# Antibody Fv variants against Clostridium ComFB

The target was late competence development protein ComFB, from Clostridium.

Target sequence: MYNVINYMEIWVNEYMDVLLERSGGCKCDNCKRDIFTLSLNNLKPCYVATPIGNIMARLESTKQQFETDIIVEITKAINKINSNPNH

Starting Fv, with heavy chain (HC) and light chain (LC) each numbered sequentially: VH: QVQLVQSGAEVKKPGASVKVSCKASGYTFTHYVINWVRQATGQGLEWMGWINPYTERTGYAQKFQGRVTMTRNTSISTAYMELSSLRSEDTAVYYCARPVPPSHIFELAYWGQGTTVTVSS VL: QSVLTQPPSVSAAPGQKVTISCSGSSSKIFLWPLSWYQQLPGTAPKLLIYDSNKRPSGIPDRFSGSKSGTSATLGITGLQTGDEADYYCGTWEHGDDLSLVFGGGTKLTVL

Predicted complex (target, then binder):
Amino acid sequence: MYNVINYMEIWVNEYMDVLLERSGGCKCDNCKRDIFTLSLNNLKPCYVATPIGNIMARLESTKQQFETDIIVEITKAINKINSNPNH
Amino acid sequence: QVQLVQSGAEVKKPGASVKVSCKASGYTFTHYVINWVRQATGQGLEWMGWINPYTERTGYAQKFQGRVTMTRNTSISTAYMELSSLRSEDTAVYYCARPVPPSHIFELAYWGQGTTVTVSS
Amino acid sequence: QSVLTQPPSVSAAPGQKVTISCSGSSSKIFLWPLSWYQQLPGTAPKLLIYDSNKRPSGIPDRFSGSKSGTSATLGITGLQTGDEADYYCGTWEHGDDLSLVFGGGTKLTVL
Repeated sequence: MYNVINYMEIWVNEYMDVLLERSGGCKCDNCKRDIFTLSLNNLKPCYVATPIGNIMARLESTKQQFETDIIVEITKAINKINSNPNH
Repeated sequence: QVQLVQSGAEVKKPGASVKVSCKASGYTFTHYVINWVRQATGQGLEWMGWINPYTERTGYAQKFQGRVTMTRNTSISTAYMELSSLRSEDTAVYYCARPVPPSHIFELAYWGQGTTVTVSS
Repeated sequence: QSVLTQPPSVSAAPGQKVTISCSGSSSKIFLWPLSWYQQLPGTAPKLLIYDSNKRPSGIPDRFSGSKSGTSATLGITGLQTGDEADYYCGTWEHGDDLSLVFGGGTKLTVL
């Protein structure tokens, strides 16, 4: 058993809150879960076992480099889920 | 300061291809999408697509699917748009543009100077 | 067929106020905020308004934006001859694919 963190989950959750607030889309728990899941399935994971020192600095640079992809996939997910809400 | 400098004007014959370059400076090239937008003389703005320079992932407007290819060379901070099977209605000014960070990928704050492409026989 | 409809032209005298509309074909087109662009003759477009109603640094407060229902409006007060330009609205097209759409443009003449 390994203590591993997928930082893509953390980043998607962070940007999803921002993008949902900017959009007129549904913010219910079911829609949020569906958007979160769909976004993650279209992004590469970023697994980290030990978030220390220079690893955290590289994570911030990696977050910035993937920021556009994260935003694009969340935006596509918001559009899709709001067309077919599951609630 | 953010700058996008595009390649010079091109004259092409129908059926040819054109490849326009967009050299970025003043920011970390891989952190922002590049959008491509064109404008025929006397016409409106027409979005063509975008590229993420880090991942090379693209999204193309449906009208250009199959004719457009967007690429980049990160070592020289340059994005490219190639349009194939040119016809006279492809005569336009072609712009590259970069969004305002962080979450505004469709709000284009920085524009290249434009590249005139003329398709004539 | 443009998804965003703008009047082809508007005109007003110097010092006056003008509004430019941007209408969507359905209420769902405005799921996302709008942007507005000014294009002076022979130049690249310039971002005037983002997030429907916010101005980038350097844009004077006589430019304003609003969005309601299926319509968005660019307002310009204290018109100057230098405001004579083409104006475009833009937003994210609603649907499965990610697509930026522009209105057809509005030519502003300052008489």

All structures and binding effects here are model predictions, and experiments might show something different.

## The charged contacts at target D69 and R22

The first variant changed N to D at HC position 52 and R to N at HC position 57. The modelled interface deteriorated sharply, leaving the starting design as the incumbent. HC N52 had hydrogen-bonded to target D69, while HC R57 had formed salt bridges with target D69 and E73. The variant could not be placed reliably, but adding an acid and removing a base beside this acidic patch probably turned attraction into repulsion.

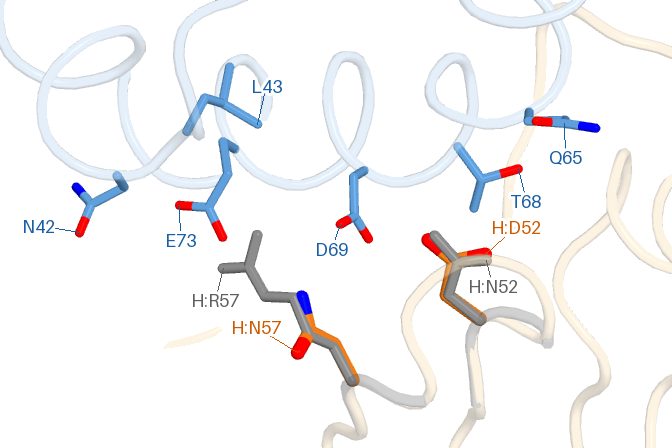
HC N to D at 52 and R to N at 57, laid onto the earlier pose near target N42, D69 and E73, with old side chains gray, new ones orange and target residues blue. The close-ups each come from a single predicted structure, whose polar contacts are dashed; the text goes by what most predictions agree on, which may be fewer bonds.

Changing E to K at HC position 107 and P to K at LC position 33 made the Fv far less likely to bind, by the model. HC E107 had formed a salt bridge with target R22, and LC P33 had rested against the same arginine. No dependable pose emerged, plausibly because the new lysines brought positive charge to an already positive spot.

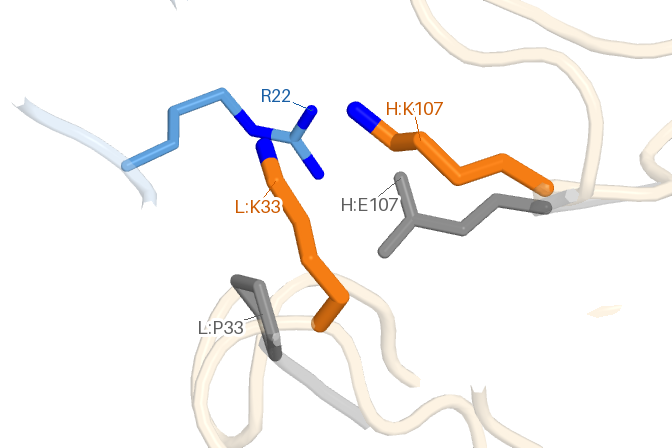
LC P to K at 33 and HC E to K at 107, laid onto the earlier pose beside target R22.

## The LC loops and HC CDR2

With L to S at LC position 31 and H to F at LC position 94, the modelled interface improved, and this variant became the incumbent. LC L31 had lain against target S23 and G24, with a backbone hydrogen bond to the latter, whereas serine only grazed target R22 and S23. LC H94 had hydrogen-bonded to target S83, while phenylalanine settled against target T75 and N79. The new ring packing may have outweighed the losses, although neither change was tested alone.

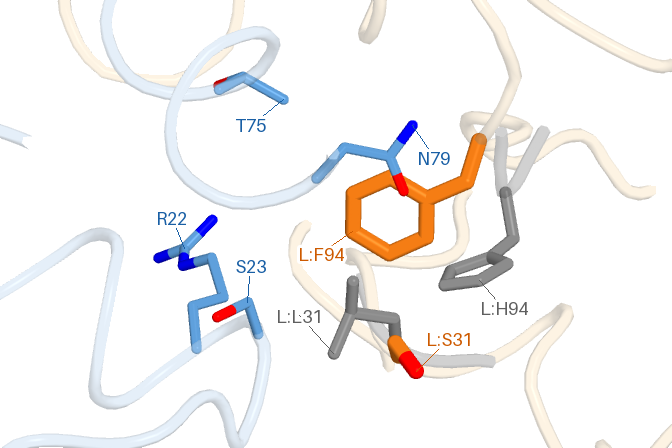
LC L to S at 31 and H to F at 94, with the old binder laid onto the new pose near target R22, S23, T75 and N79.

The next variant, R to T at HC position 57 with S to T at LC position 31, was inferior by the score. HC T57 hydrogen-bonded to target D69 but lacked the arginine's salt bridge to target E73. LC T31 and LC W92 gained packing with target S23 and T75 respectively, while HC Y32 lost a hydrogen bond to target Q64. The missing charge pair was a likely cost.

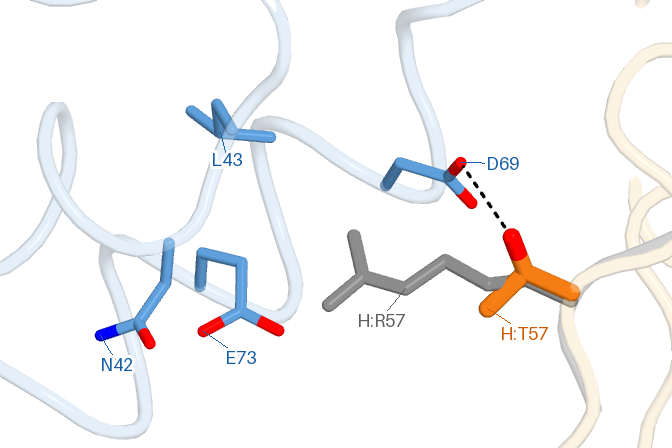
HC R to T at 57, with target N42, L43, D69 and E73.

Y to N at HC position 54 was paired with W to D at LC position 32, and the modelled interface deteriorated greatly. HC Y54 had covered target Q65 and F66, and LC W32 had contacted target L19, R22 and T75. The model found no convincing placement for the variant. Trading aromatic rings for short polar groups presumably removed useful packing, though not necessarily equally at both sites.

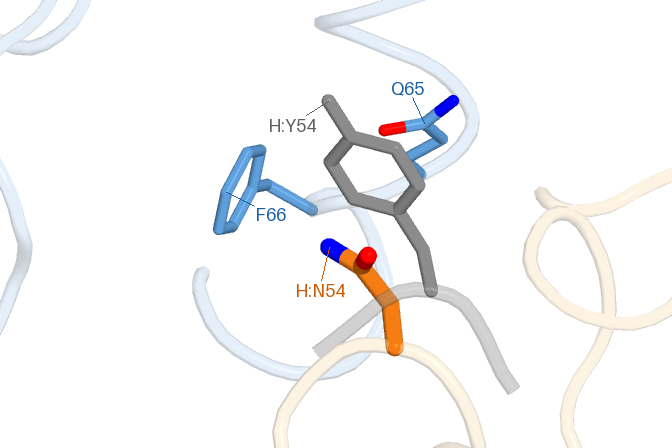
HC Y to N at 54, beside target Q65 and F66.

A variant carrying T to Y at HC position 55 and L to M at LC position 98 was far inferior by the score. HC T55 had sat against target F66 and hydrogen-bonded to target D69, while LC L98 had touched target T75. With no trustworthy pose, the cause was uncertain, but tyrosine may have been too bulky for the threonine's place.

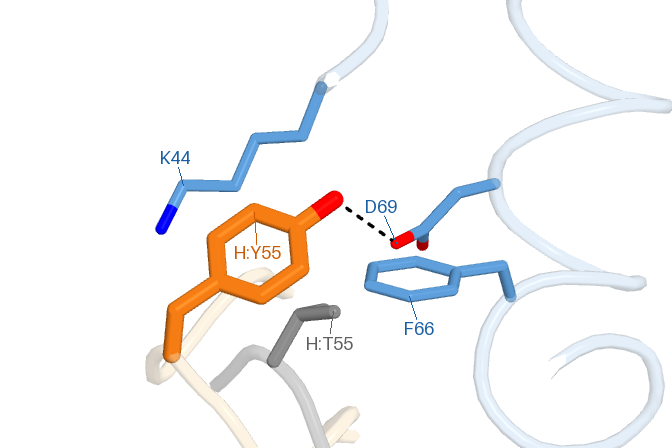
HC T to Y at 55, near target K44, F66 and D69.

## The target helix from Q64 to T75

On its own, V to A at HC position 33 made binding more likely, by the model, and was carried forward. Both side chains touched target T68. Elsewhere, HC S103 gained hydrogen bonds to target R22 and LC W92 met target T75, while hydrogen bonds from HC Y32 to target Q64 and from LC G95 to target N79 disappeared. The smaller side chain may have let the Fv settle more comfortably against the helix.

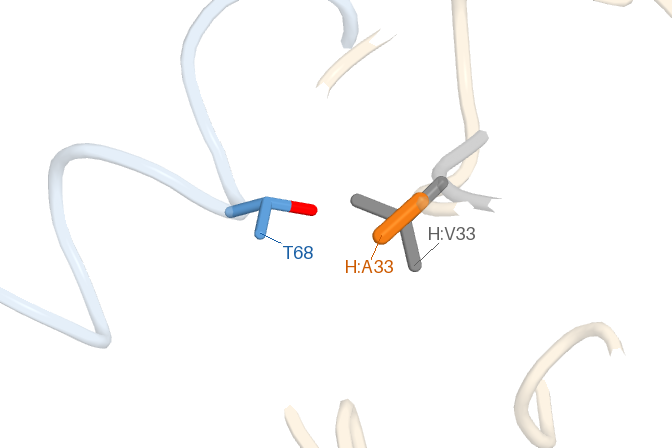
HC V to A at 33, next to target T68.

Changing W to Q at LC position 32 left the design about level by the score, so the incumbent stayed. Tryptophan had lain against target S23, T75 and I78, whereas glutamine only brushed target S23 and T75. The ring thus appeared dispensable here, suggesting that the earlier setback involving this position came from the aspartate, from the accompanying asparagine at HC position 54, or from both.

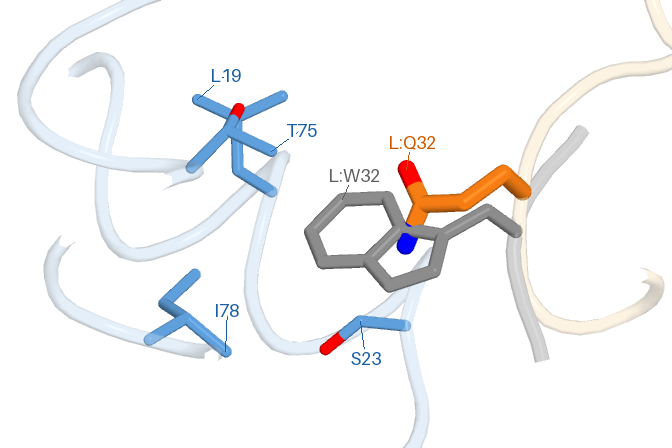
LC W to Q at 32, among target L19, S23, T75 and I78.

H to T at HC position 31, combined with T to Y at HC position 55, made the Fv much less likely to bind, by the model. HC H31 had hydrogen-bonded to target S61 and leaned on target Q64 and Q65, while HC T55 had engaged target F66 and D69. Neither variant with tyrosine at HC position 55 gave a reliable pose, which cast suspicion on that change without isolating it.

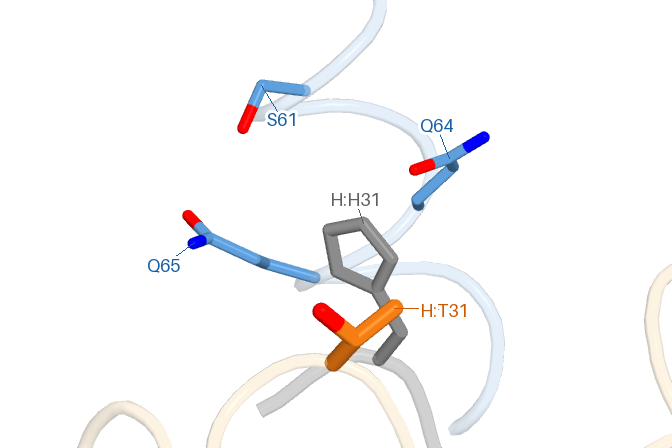
HC H to T at 31, with target S61, Q64 and Q65.

After N to S at HC position 52 alone, the modelled interface deteriorated. Serine still hydrogen-bonded to target D69, but lost the asparagine's packing there and its bond to the backbone of target Q65. Hydrogen bonds from HC R57 to target N42 and from the HC S103 side chain to target R22 also vanished. The longer amide seemed better able to bridge neighboring turns of the helix.

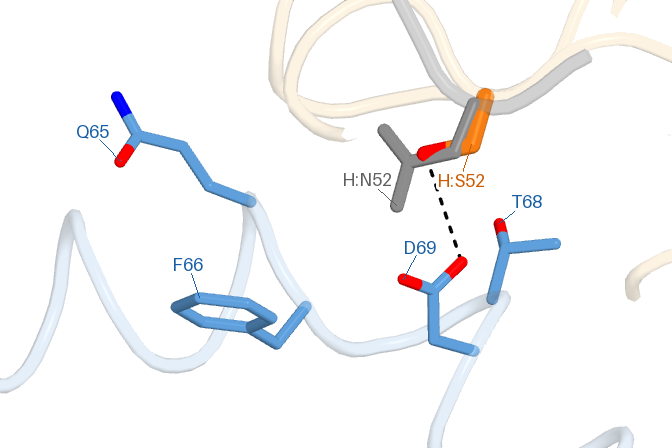
HC N to S at 52, near target Q65, F66, T68 and D69.

Y to W at HC position 54 together with D to E at LC position 51 was about as likely to bind as the incumbent, by the model, and was not kept. HC W54 covered target Q65 and F66 as tyrosine had. LC E51 reached target R22 for a salt bridge, where the shorter aspartate had made only glancing contact. Lost hydrogen bonds from HC R57 to target N42 and from HC S103 to target R22 may have offset that gain.

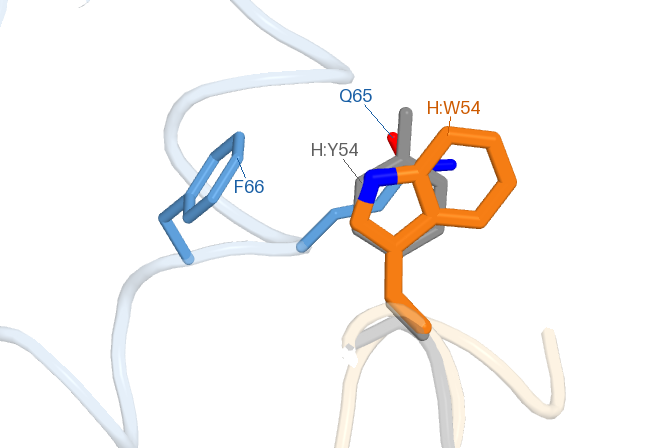
HC Y to W at 54, beside target Q65 and F66.

## HC CDR3 and the surrounding loops

The variant with S to I at HC position 103 and L to E at LC position 98 was superior by the score and became the incumbent. HC I103 exchanged the serine's hydrogen bonds to target R22 for packing against target V18 and a backbone hydrogen bond to target E67. LC E98 lay against target K76, where leucine had touched target V72 and T75.

The surroundings shifted too. HC I105 met target E67, HC F106 met target V72, and LC W32 gained target I71 while leaving target S23. LC F94 lost contact with target N79, and LC D97 lost its salt bridge to target K76. Better nonpolar packing may explain the gain, but neither change could be credited separately.

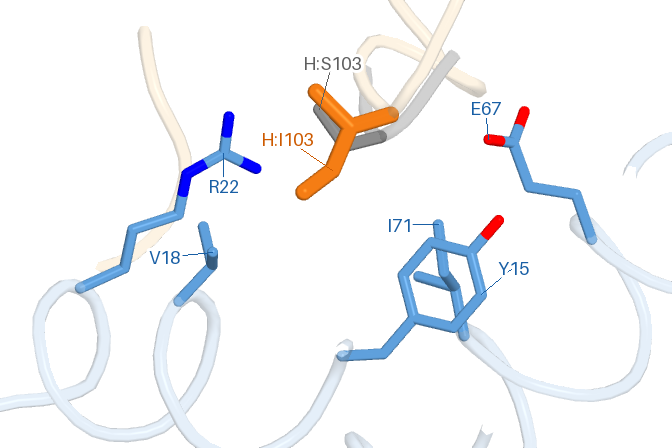
HC S to I at 103, among target Y15, V18, R22, E67 and I71.

When W to D at HC position 50 was combined with I to E at HC position 103, the modelled interface deteriorated severely. HC W50 had rested on target T68 and V72, and HC I103 on target V18. The variant had no credible pose. Burying acids against these largely nonpolar surfaces would probably cost hydration with little in return.

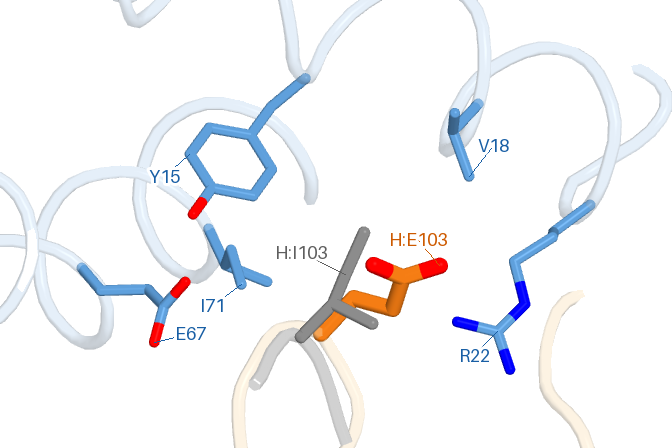
HC I to E at 103, with target Y15, V18, R22, E67 and I71.

F to S at HC position 106 with D to S at LC position 51 proved far inferior by the score. HC F106 had pressed against target V72, and LC D51 had only skimmed target R22. Neither serine held a consistent contact. HC I105 and LC W32 also lost their packing with target E67 and I71 respectively, and HC R57 its bond to target N42. Removing the ring may have loosened the wider interface.

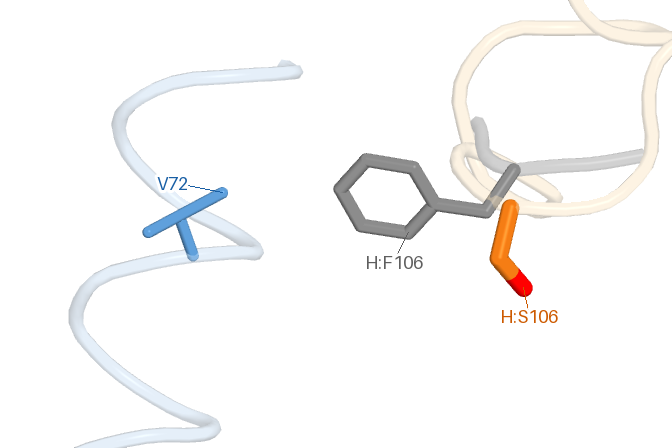
HC F to S at 106, next to target V72.

With P to H at HC position 102, the modelled interface neither improved nor deteriorated appreciably, and proline was retained. Both residues made only marginal contact with target Q64 and E67. HC I103 lost its packing with target V18 and HC I105 with target E67, and the contacts did not explain why this cost so little.

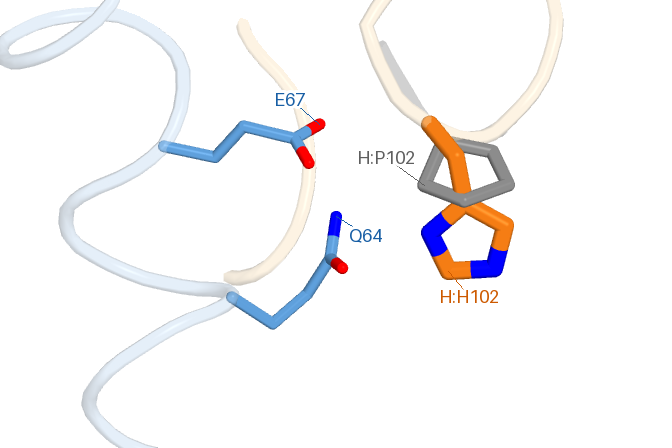
HC P to H at 102, near target Q64 and E67.

Changing T to Q at HC position 30 and S to I at LC position 31 made binding less likely, by the model. HC T30 had hydrogen-bonded to target Q65 and sat against it, whereas glutamine scarcely reached it. LC I31 gained packing with target S23. Nearby contacts rearranged, including a new salt bridge from HC E107 to target R22 and the loss of the bond from HC R57 to target N42. The looser contact with target Q65 may have contributed.

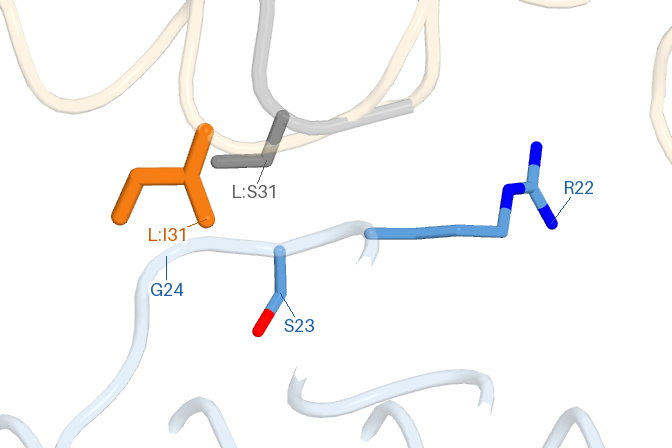
LC S to I at 31, beside target R22, S23 and G24.

Y to F at HC position 54 plus H to L at HC position 104 was comparable to the incumbent by the score and did not replace it. HC F54 preserved the packing with target Q65 and F66, suggesting that the tyrosine hydroxyl added little. At HC position 104, histidine and leucine alike only grazed target R22.

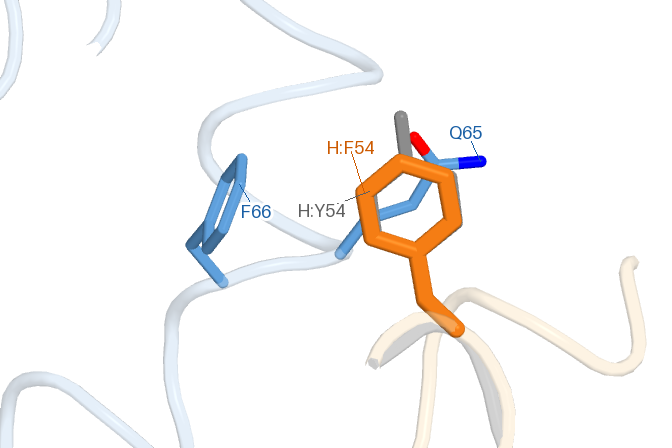
HC Y to F at 54, with target Q65 and F66.

## The whole interface

The best design was the last incumbent, far superior to the start by the score and with a confidently predicted interface. It carried V to A at HC position 33, S to I at HC position 103, L to S at LC position 31, H to F at LC position 94 and L to E at LC position 98.

Final sequence: VH: QVQLVQSGAEVKKPGASVKVSCKASGYTFTHYAINWVRQATGQGLEWMGWINPYTERTGYAQKFQGRVTMTRNTSISTAYMELSSLRSEDTAVYYCARPVPPIHIFELAYWGQGTTVTVSS VL: QSVLTQPPSVSAAPGQKVTISCSGSSSKIFSWPLSWYQQLPGTAPKLLIYDSNKRPSGIPDRFSGSKSGTSATLGITGLQTGDEADYYCGTWEFGDDESLVFGGGTKLTVL

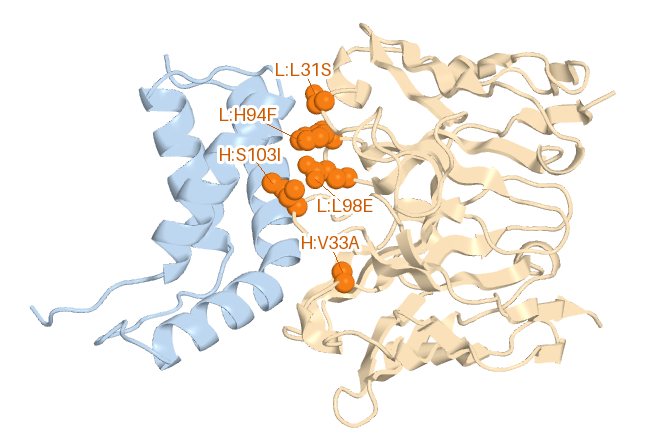
The whole final complex, with the target pale blue, the binder pale orange and side chains that differ from the start as orange spheres.

At the acidic patch of target D69 and E73, the predictions favored an amide at HC 52, a compact hydroxyl side chain at HC 55 and arginine at HC 57. Target Q65 and F66 suited an aromatic ring at HC 54, with Y, F and W appearing similar, alongside hydrogen bonds from HC T30 and HC H31. Across target V18, T68, I71 and V72, the favored surface was nonpolar: a small alanine at HC 33 among HC W50, I103, I105 and F106.

On the LC, the predictions favored serine at 31, phenylalanine at 94 and glutamate at 98, though each arrived with another change. LC 32, HC 102 and HC 104 each tolerated a replacement. Judging mostly from paired changes, the model disfavored acids at HC 50, 52 and 103, lysines beside target R22, a bulky ring at HC 55, and small polar residues in place of the rings at HC 54 and 106.